# Designing an antibody against a Limosilactobacillus helix-turn-helix transcriptional regulator

Target: MVENTIASQIKKYRNSRGWTQSQLADKLSVSKQTISNWETGIKVPRMGSLQKLANLFNVKIGEITNASIKNEVKETKTADLADEDTIFTYEGRQIPPEDLEYMKRLLRGGK

Starting Fv (chains H: and L:, each numbered sequentially; unprefixed residues are the target's): VH: EVQLVESGGVLVKPGGSLKLSCAASGFTFSDHFMSWVRQTPEKRLEWVATINDDGSETYYTDDVKGRFTVSRDNARNNLFLQMSHLRSEDTGIYYCSRFDGTRGFGFWGRGTTLTVSS VL: DIQMTQSPTSLSVSVGETVTITCRISENVENDLAWYQQKEGKSPQLLVYAANKLADGVPSRFSGSGSGTQYSLKINSLQSEDFGNYYCQHYFRMLYTFGGGTKVEIK

Predicted complex (target, then binder):
Amino acid sequence: MVENTIASQIKKYRNSRGWTQSQLADKLSVSKQTISNWETGIKVPRMGSLQKLANLFNVKIGEITNASIKNEVKETKTADLADEDTIFTYEGRQIPPEDLEYMKRLLRGGK
Amino acid sequence: EVQLVESGGVLVKPGGSLKLSCAASGFTFSDHFMSWVRQTPEKRLEWVATINDDGSETYYTDDVKGRFTVSRDNARNNLFLQMSHLRSEDTGIYYCSRFDGTRGFGFWGRGTTLTVSS
Amino acid sequence: DIQMTQSPTSLSVSVGETVTITCRISENVENDLAWYQQKEGKSPQLLVYAANKLADGVPSRFSGSGSGTQYSLKINSLQSEDFGNYYCQHYFRMLYTFGGGTKVEIK
């Protein structure tokens, strides 16, 4: 069973182009290690990176994030974005730390 | 320098099986996609199979699906093609090639010859 | 499958002549198009990739052009070492197809 994770979708679309990890890294102006971390699930790309990937692969961003929909959701709960003990997800995926920080900055008025 | 050396090509009867090998050196093998491309006696080139860098994905031309399996051993820098239910139209020179999506088949081995004949 | 039609099938030419080989493709391959040279008894070698970029060590008398569904390889002032077979090939996504080949031989 192959689960459709963000990691697996990035790897699937890179493989469909026949690109090496270094070649994908160059196209996104990131390191090869960043691509490796995304494809192994060690890190999750932030929203800005996901949009760049979608544009580069010529797919809708939901094609990359699709697997997060598999997670069953949601009782109505509240959680504080500033709470470091809480893992926040979007469409079943953990929000990357850098995207979470961006969201916090927006809510604080850009400060 | 990049070197690719194929081996294993022999005469085989129709319906038979055979495994081809390719020894790679001169580059970080595990960073690259690898492919098999064959050349028919009529000199046509035909892509056969491609395997991605870590071996988790394989791709085949329709003609060989279900009969051929491409695999790799990244620890030993080897690429393989397991063939079964061989047909006379599988006759040809089989090349190991390093593939990528910016250059196509940038590096080729010398080839190994498979003949499928009664 | 993406169909590729390579023409001409063969050429009989003299040293010093200029040769053009054409590759027509049933779909737009977004310049993911390569040309290979194969001399008798040797494996293919990459000449041109990305439609118009010369591979390392390829003489400037070779050039590639075209876009979309039609591409060409041109050999200016053909030399004796240029006789052999030439193939176009697209590598657009994982649907790889070679043209039928063009034999360039001495007149």
């Amino acid at each position: 069973m192959v689960e459709n994770t963000i990691a697996s979708q990035i790897k699937k679309y890179r493989n469909s182009r026949g690109w090496t990890q270094s070649q994908l890294a160059d196209k996104l102006s990131v390191s090869k290690q960043t691509i490796s971390n995304w494809e192994t699930g060690i890190k999750v790309p932030r929203m800005g990176s996901l949009q760049k990937l979608a544009n580069l692969f010529n797919v809708k961003i939901g094609e990359i994030t699709n697997a997060s929909i598999k997670n069953e959701v949601k009782e109505t709960k509240t959680a504080d974005l500033a709470d470091e003990d809480t893992i926040f997800t979007y469409e079943g995926r953990q929000i990357p730390p850098e995207d979470l920080e961006y969201m916090k900055r927006l809510l604080r008025g850009g400060k | 320098e990049v070197q690719l050396v194929e081996s294993g090509g022999v005469l085989v009867k129709p319906g038979g099986s055979l495994k081809l090998s390719c020894a790679a050196s001169g580059f970080t093998f595990s960073d690259h996609f690898m492919s098999w491309v064959r050349q028919t006696p009529e000199k046509r080139l035909e892509w056969v199979a491609t395997i991605n860098d870590d071996g988790s994905e394989t791709y085949y031309t329709d003609d060989v699906k279900g009969r051929f399996t491409v695999s790799r051993d990244n620890a030993r820098n080897n690429l393989f093609l397991q063939m079964s239910h061989l047909r006379s139209e599988d006759t040809g020179i089989y090349y190991c090639s390093r593939f990528d999506g910016t250059r196509g088949f940038g590096f080729w081995g010398r080839g190994t010859t498979l003949t499928v004949s009664s | 499958d993406i169909q590729m039609t390579q023409s001409p099938t063969s050429l009989s030419v003299s040293v010093g002549e200029t040769v053009t080989i054409t590759c027509r493709i049933s779909e737009n391959v977004e310049n993911d198009l390569a040309w290979y040279q194969q001399k008798e008894g040797k494996s293919p070698q990459l000449l041109v990739y990305a439609a118009n970029k010369l591979a390392d060590g390829v003489p400037s008398r070779f050039s590639g052009s075209g876009s979309g569904t039609q591409y060409s390889l041109k050999i200016n002032s053909l030399q004796s070492e240029d006789f052999g077979n030439y193939y176009c090939q697209h590598y657009f996504r994982m649907l790889y197809t070679f043209g039928g080949g063009t034999k360039v031989e001495i007149k």

All structures and binding outcomes here are computed predictions, with no experimental measurement behind them.

## Step 1: H:G101F + L:R93H

What do phenylalanine in CDR-H3 and histidine in CDR-L3 do together?

Result: The pair is predicted to bind far worse. Originally, H:G101 hydrogen-bonds to G18, backbone to backbone, and L:R93 grazes S16. The variant has no reliable pose, and this step cannot separate the substitutions.

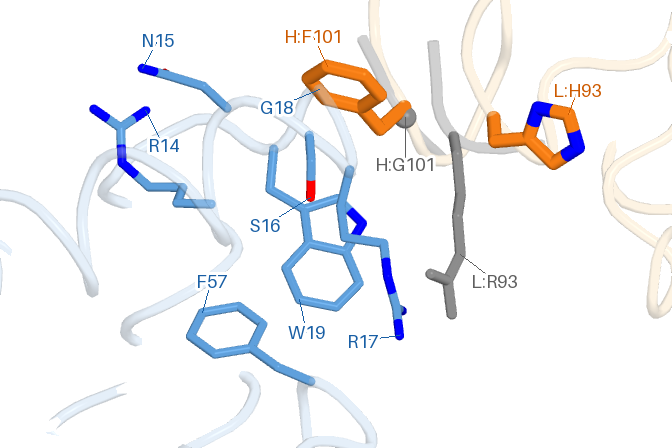
H:G101F + L:R93H overlaid on the earlier pose near S16 and G18, with old side chains gray, new ones orange and target residues blue. Throughout, dashed lines are the polar contacts of just the one model drawn; only those that persist from model to model count as bonds in the text.

## Step 2: H:G101Y

How does tyrosine fare at this CDR-H3 position?

Result: It greatly underperforms in silico, with no dependable pose. Glycine's small size and flexibility probably let the backbone reach G18.

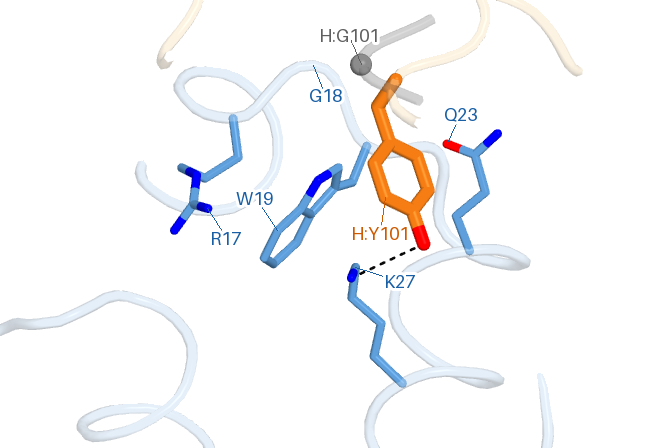
H:G101Y with G18, W19 and Q23.

## Step 3: H:D54L

What happens when a CDR-H2 aspartate becomes leucine?

Result: The modelled interaction gets weaker. The aspartate forms a salt bridge with K11, whereas leucine finds no lasting partner. The H:D31–K32 and H:D53–R14 bridges and the H:S56–K11 hydrogen bond also disappear, outweighing or accompanying new packing by H:F33 and H:E57.

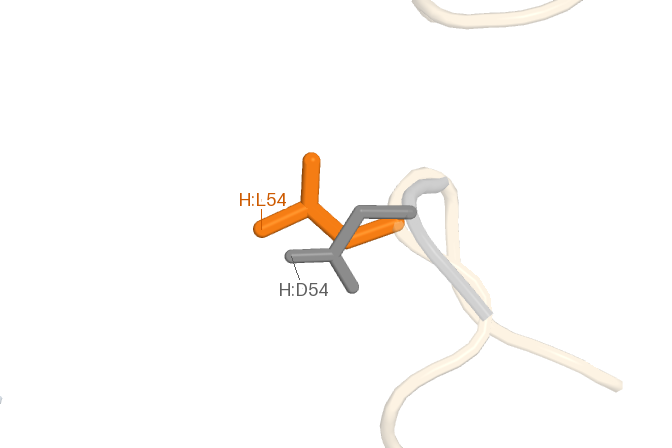
H:D54L, with the old binder overlaid on the new pose and no target residue close enough to draw.

## Step 4: H:F33S + H:D54A

What follows from smaller side chains in CDR-H1 and CDR-H2?

Result: By the model, this variant is far less likely to bind. It removes the ring lying against N15 and G18 along with the charge pairing with K11, and its placement is uncertain. Either change could be responsible.

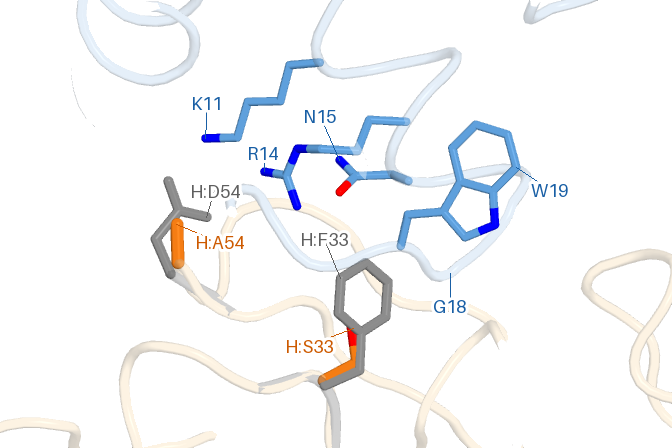
H:F33S + H:D54A overlaid on the earlier pose near K11, N15 and G18.

## Step 5: H:F33D + H:Y59H

What if aspartate and histidine replace aromatics in CDR-H1 and CDR-H2?

Result: The pair is predicted to be harmful. No trustworthy pose emerges. H:Y59 only brushes N15 beforehand, so losing the H:F33 ring over N15 and G18 is the likelier cause, though unproven.

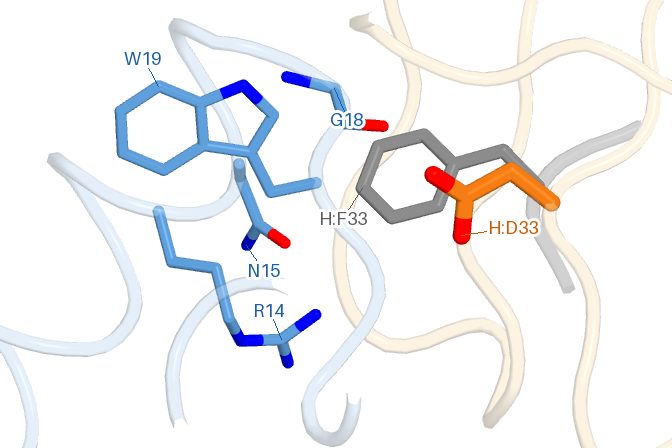
H:F33D overlaid on the earlier pose near N15 and G18.

## Step 6: H:G101F

What does the CDR-H3 phenylalanine do alone?

Result: Predicted binding is much worse. Again the model cannot settle on a pose, suggesting that a ring does not fit where glycine meets G18. This substitution suffices to explain step 1.

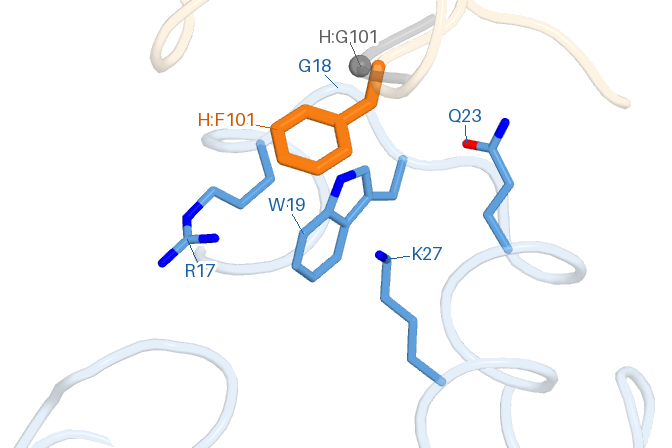
H:G101F overlaid on the earlier pose near G18, W19 and Q23.

## Step 7: H:D53F

How does phenylalanine compare with this CDR-H2 aspartate?

Result: The modelled interaction gets much weaker. The acid that pairs with R14 is gone, and no convincing pose remains. A bulky ring may be hard to accommodate here.

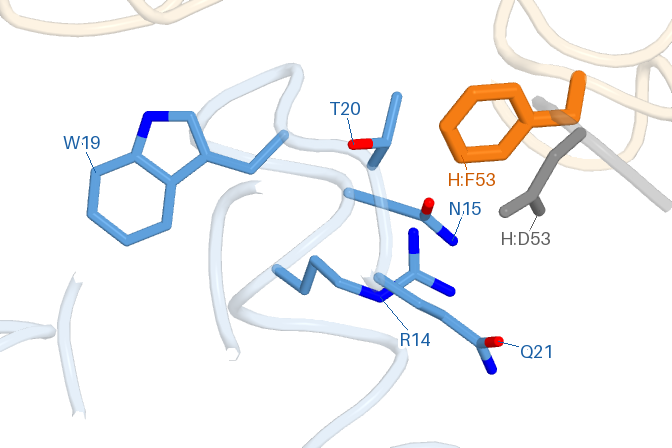
H:D53F with R14, N15 and T20.

## Step 8: H:D31E + H:D54G

What comes of glutamate in CDR-H1 with glycine in CDR-H2?

Result: The pair is predicted to be harmless, with no clear gain, and is not kept. H:E31 skims T20 instead of pairing with K32, H:G54 loses K11, and the H:D53–R14 bridge goes. Meanwhile, H:F33 gains W19 and T20. The original salt bridges seem dispensable, so their loss alone hardly explains steps 3 and 7.

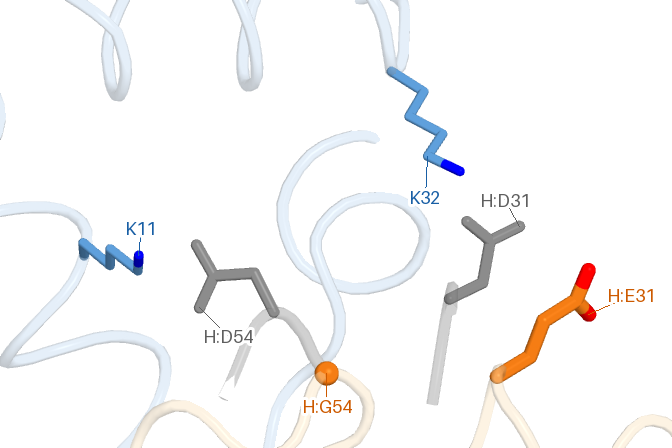
H:D31E + H:D54G with K11 and K32.

## Step 9: H:E57F

What happens when a CDR-H2 glutamate becomes phenylalanine?

Result: The variant outperforms the start by a wide margin in silico and becomes the working design. Glutamate scarcely reaches N15, whereas the ring rests against K11, K12 and N15, probably exploiting the lysines' nonpolar stems. H:F33 gains W19, and H:Y59 packs against N15 and hydrogen-bonds to its backbone. The bridges to K32 and R14 disappear.

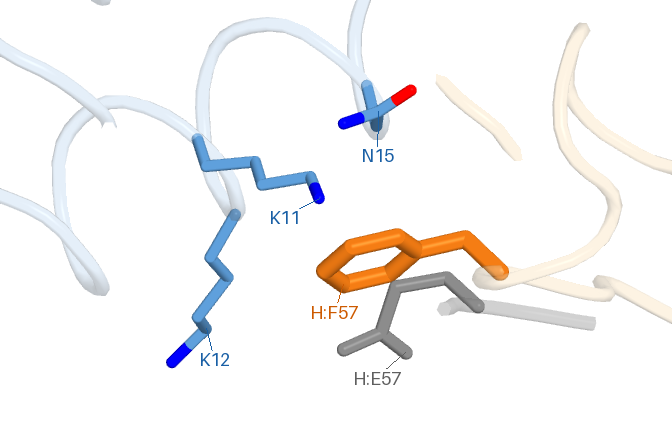
H:E57F with K11, K12 and N15.

## Step 10: H:T102S

Does one methyl group in CDR-H3 matter?

Result: The serine variant is predicted to bind far worse. Threonine packs against Q23, but serine only grazes W19 and Q23. The K32 and R14 bridges return, while H:Y59 loses S16 and L:F92 loses its backbone hydrogen bond to R17. The methyl may help seat the whole antibody.

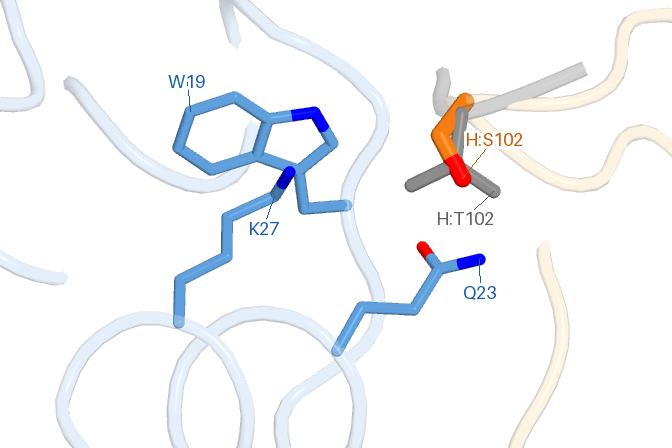
H:T102S with W19, Q23 and K27.

## Step 11: H:S56D + L:F92Y

What do an added charge in CDR-H2 and an added hydroxyl in CDR-L3 bring?

Result: The modelled interaction gets stronger, and both substitutions join the working design. H:D56 turns a marginal K11 contact into a salt bridge. L:Y92 keeps the backbone hydrogen bond to R17, packs against that residue and hydrogen-bonds to N58. L:M94 also gains a backbone bond with S16. Either substitution, or both, could supply the benefit.

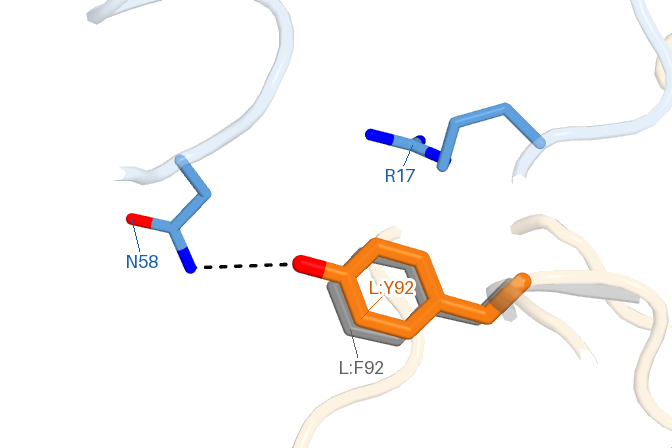
L:F92Y with R17 and N58.

## Step 12: L:L95P

How does proline fare in CDR-L3?

Result: Predicted binding is essentially unchanged, and the working design stays. Neither leucine nor proline holds a target contact. Neighboring L:M94 loses its packing and backbone bond with S16 at no evident cost.

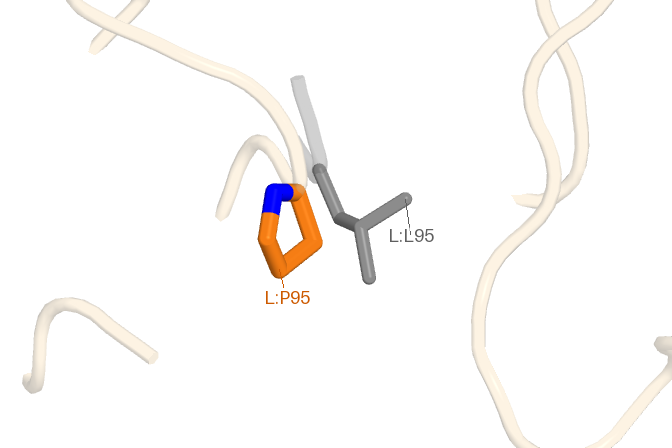
L:L95P, with no target residue close enough to draw.

## Step 13: L:L95P + L:Y96L

What if that proline comes with leucine next door?

Result: The pair is predicted to be helpful and enters the working design. L:Y96 lightly touches S16, R17 and G18, while neither new residue makes steady contact. Instead, H:F99 gains packing against G18, and L:E30 hydrogen-bonds to N58. Since proline alone is neutral, L:Y96L appears decisive, at least beside proline, perhaps by letting nearby loops settle closer.

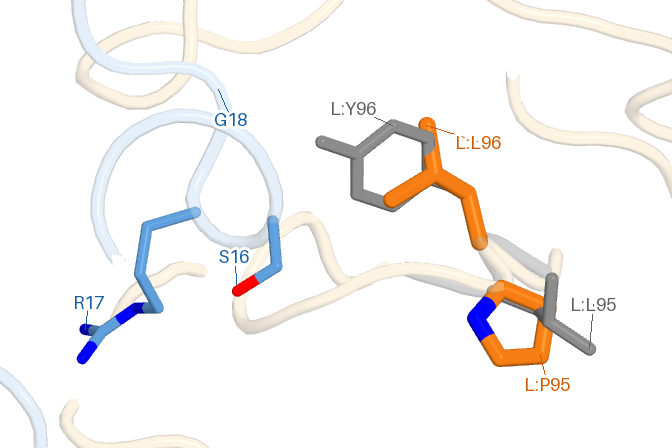
L:L95P + L:Y96L with S16, R17 and G18.

## Step 14: H:D56S + H:F57D

What happens when the CDR-H2 aspartate moves one position along?

Result: The variant underperforms the working design in silico. H:S56 offers K11 a hydrogen bond in place of a salt bridge. H:D57 packs and hydrogen-bonds with N15 but lacks the ring's contacts with both lysines. Both losses plausibly contribute.

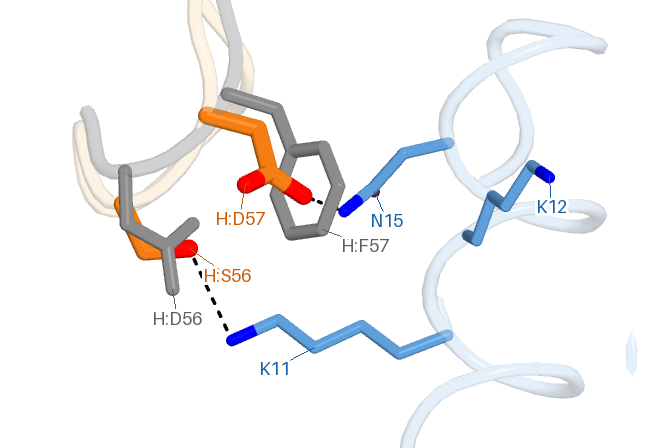
H:D56S + H:F57D with K11, K12 and N15.

## Step 15: H:G101D

How does aspartate compare with the CDR-H3 glycine?

Result: The model makes binding far less likely. Aspartate packs against W19 and Q23, hydrogen-bonds to Q23 and pairs with K27. However, the backbone bond to G18 disappears, as do the H:D100–Q23 and L:E30–N58 hydrogen bonds. New side-chain contacts apparently cannot replace glycine's close fit.

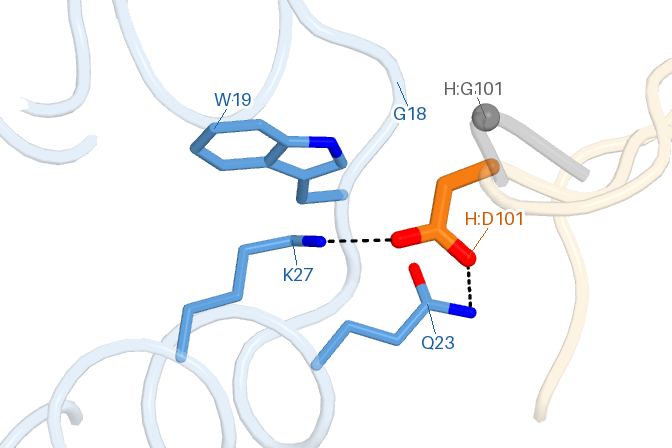
H:G101D near G18, W19, Q23 and K27, with the old binder overlaid on the new pose.

## Step 16: H:D31L + L:Y91N

What do leucine in CDR-H1 and asparagine in CDR-L3 change?

Result: The pair is predicted to bind worse. Before and after, H:31 only brushes T20 and L:91 only brushes R17, so direct contacts explain little. The effect may pass through CDR-H3, where H:G101 loses its G18 bond and H:D100 switches to bonding Q23 through its backbone.

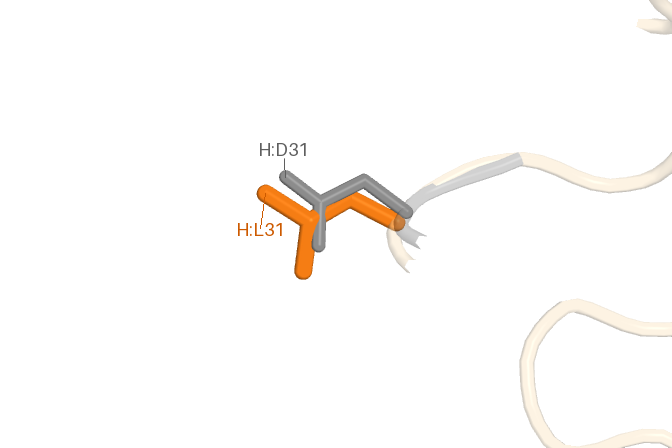
H:D31L, with no target residue close enough to draw.

## Step 17: H:F57N + L:M94S

How do small polar residues fare at these CDR-H2 and CDR-L3 positions?

Result: The modelled interaction gets far weaker. H:N57 packs and hydrogen-bonds with N15 but gives up K11 and K12. L:S94 loses methionine's packing and backbone bond with S16. Step 12 tolerates losing those S16 contacts, which casts suspicion on the missing ring without isolating it.

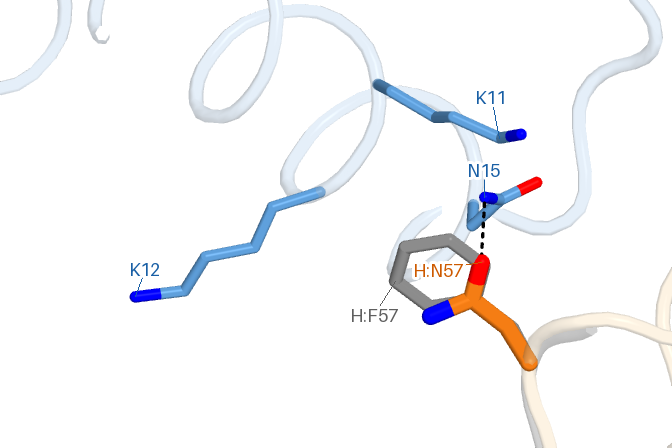
H:F57N with K11, K12 and N15.

## The final design

The best design comes from step 13 and carries H:S56D + H:E57F + L:F92Y + L:L95P + L:Y96L. It is predicted to bind far better than the start, with a confidently modelled interface.

Final sequence: VH: EVQLVESGGVLVKPGGSLKLSCAASGFTFSDHFMSWVRQTPEKRLEWVATINDDGDFTYYTDDVKGRFTVSRDNARNNLFLQMSHLRSEDTGIYYCSRFDGTRGFGFWGRGTTLTVSS VL: DIQMTQSPTSLSVSVGETVTITCRISENVENDLAWYQQKEGKSPQLLVYAANKLADGVPSRFSGSGSGTQYSLKINSLQSEDFGNYYCQHYYRMPLTFGGGTKVEIK

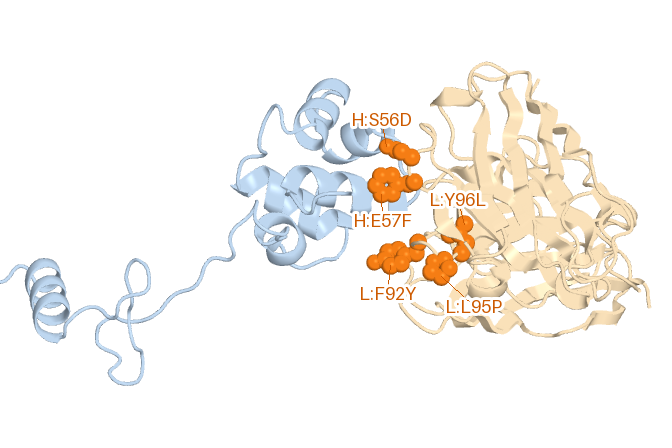
The final complex, with the target pale blue, the binder pale orange and substituted side chains as orange spheres.

## What this target wants

The predictions favor a binder that covers the helix from K11 to R17 and the G18–T20 loop after it. Aromatic rings carry much of the interface: H:F57 against K11, K12 and N15, H:F33 across N15 and the loop, and H:Y59 against N15 and S16. The clearest single gain comes from H:F57.

At G18, the model favors glycine at H:101 for a backbone hydrogen bond, with threonine kept at H:102. Polar partners surround this core: H:D56 for K11, H:N52 for N15, L:D32 for R17, H:D100 for Q23, and L:Y92 and L:E30 for N58. Proline and leucine at L:95 and L:96 seem to help indirectly.

The predictions argue against rings or aspartate at H:101, serine at H:102, phenylalanine at H:53 and leucine at H:54. Variants with small polar replacements for H:F33 or H:F57 also fare poorly, though always alongside a second substitution. Extra salt bridges, such as those to K27, K32 or R14, do not appear to compensate for disturbing the fit around S16 to G18.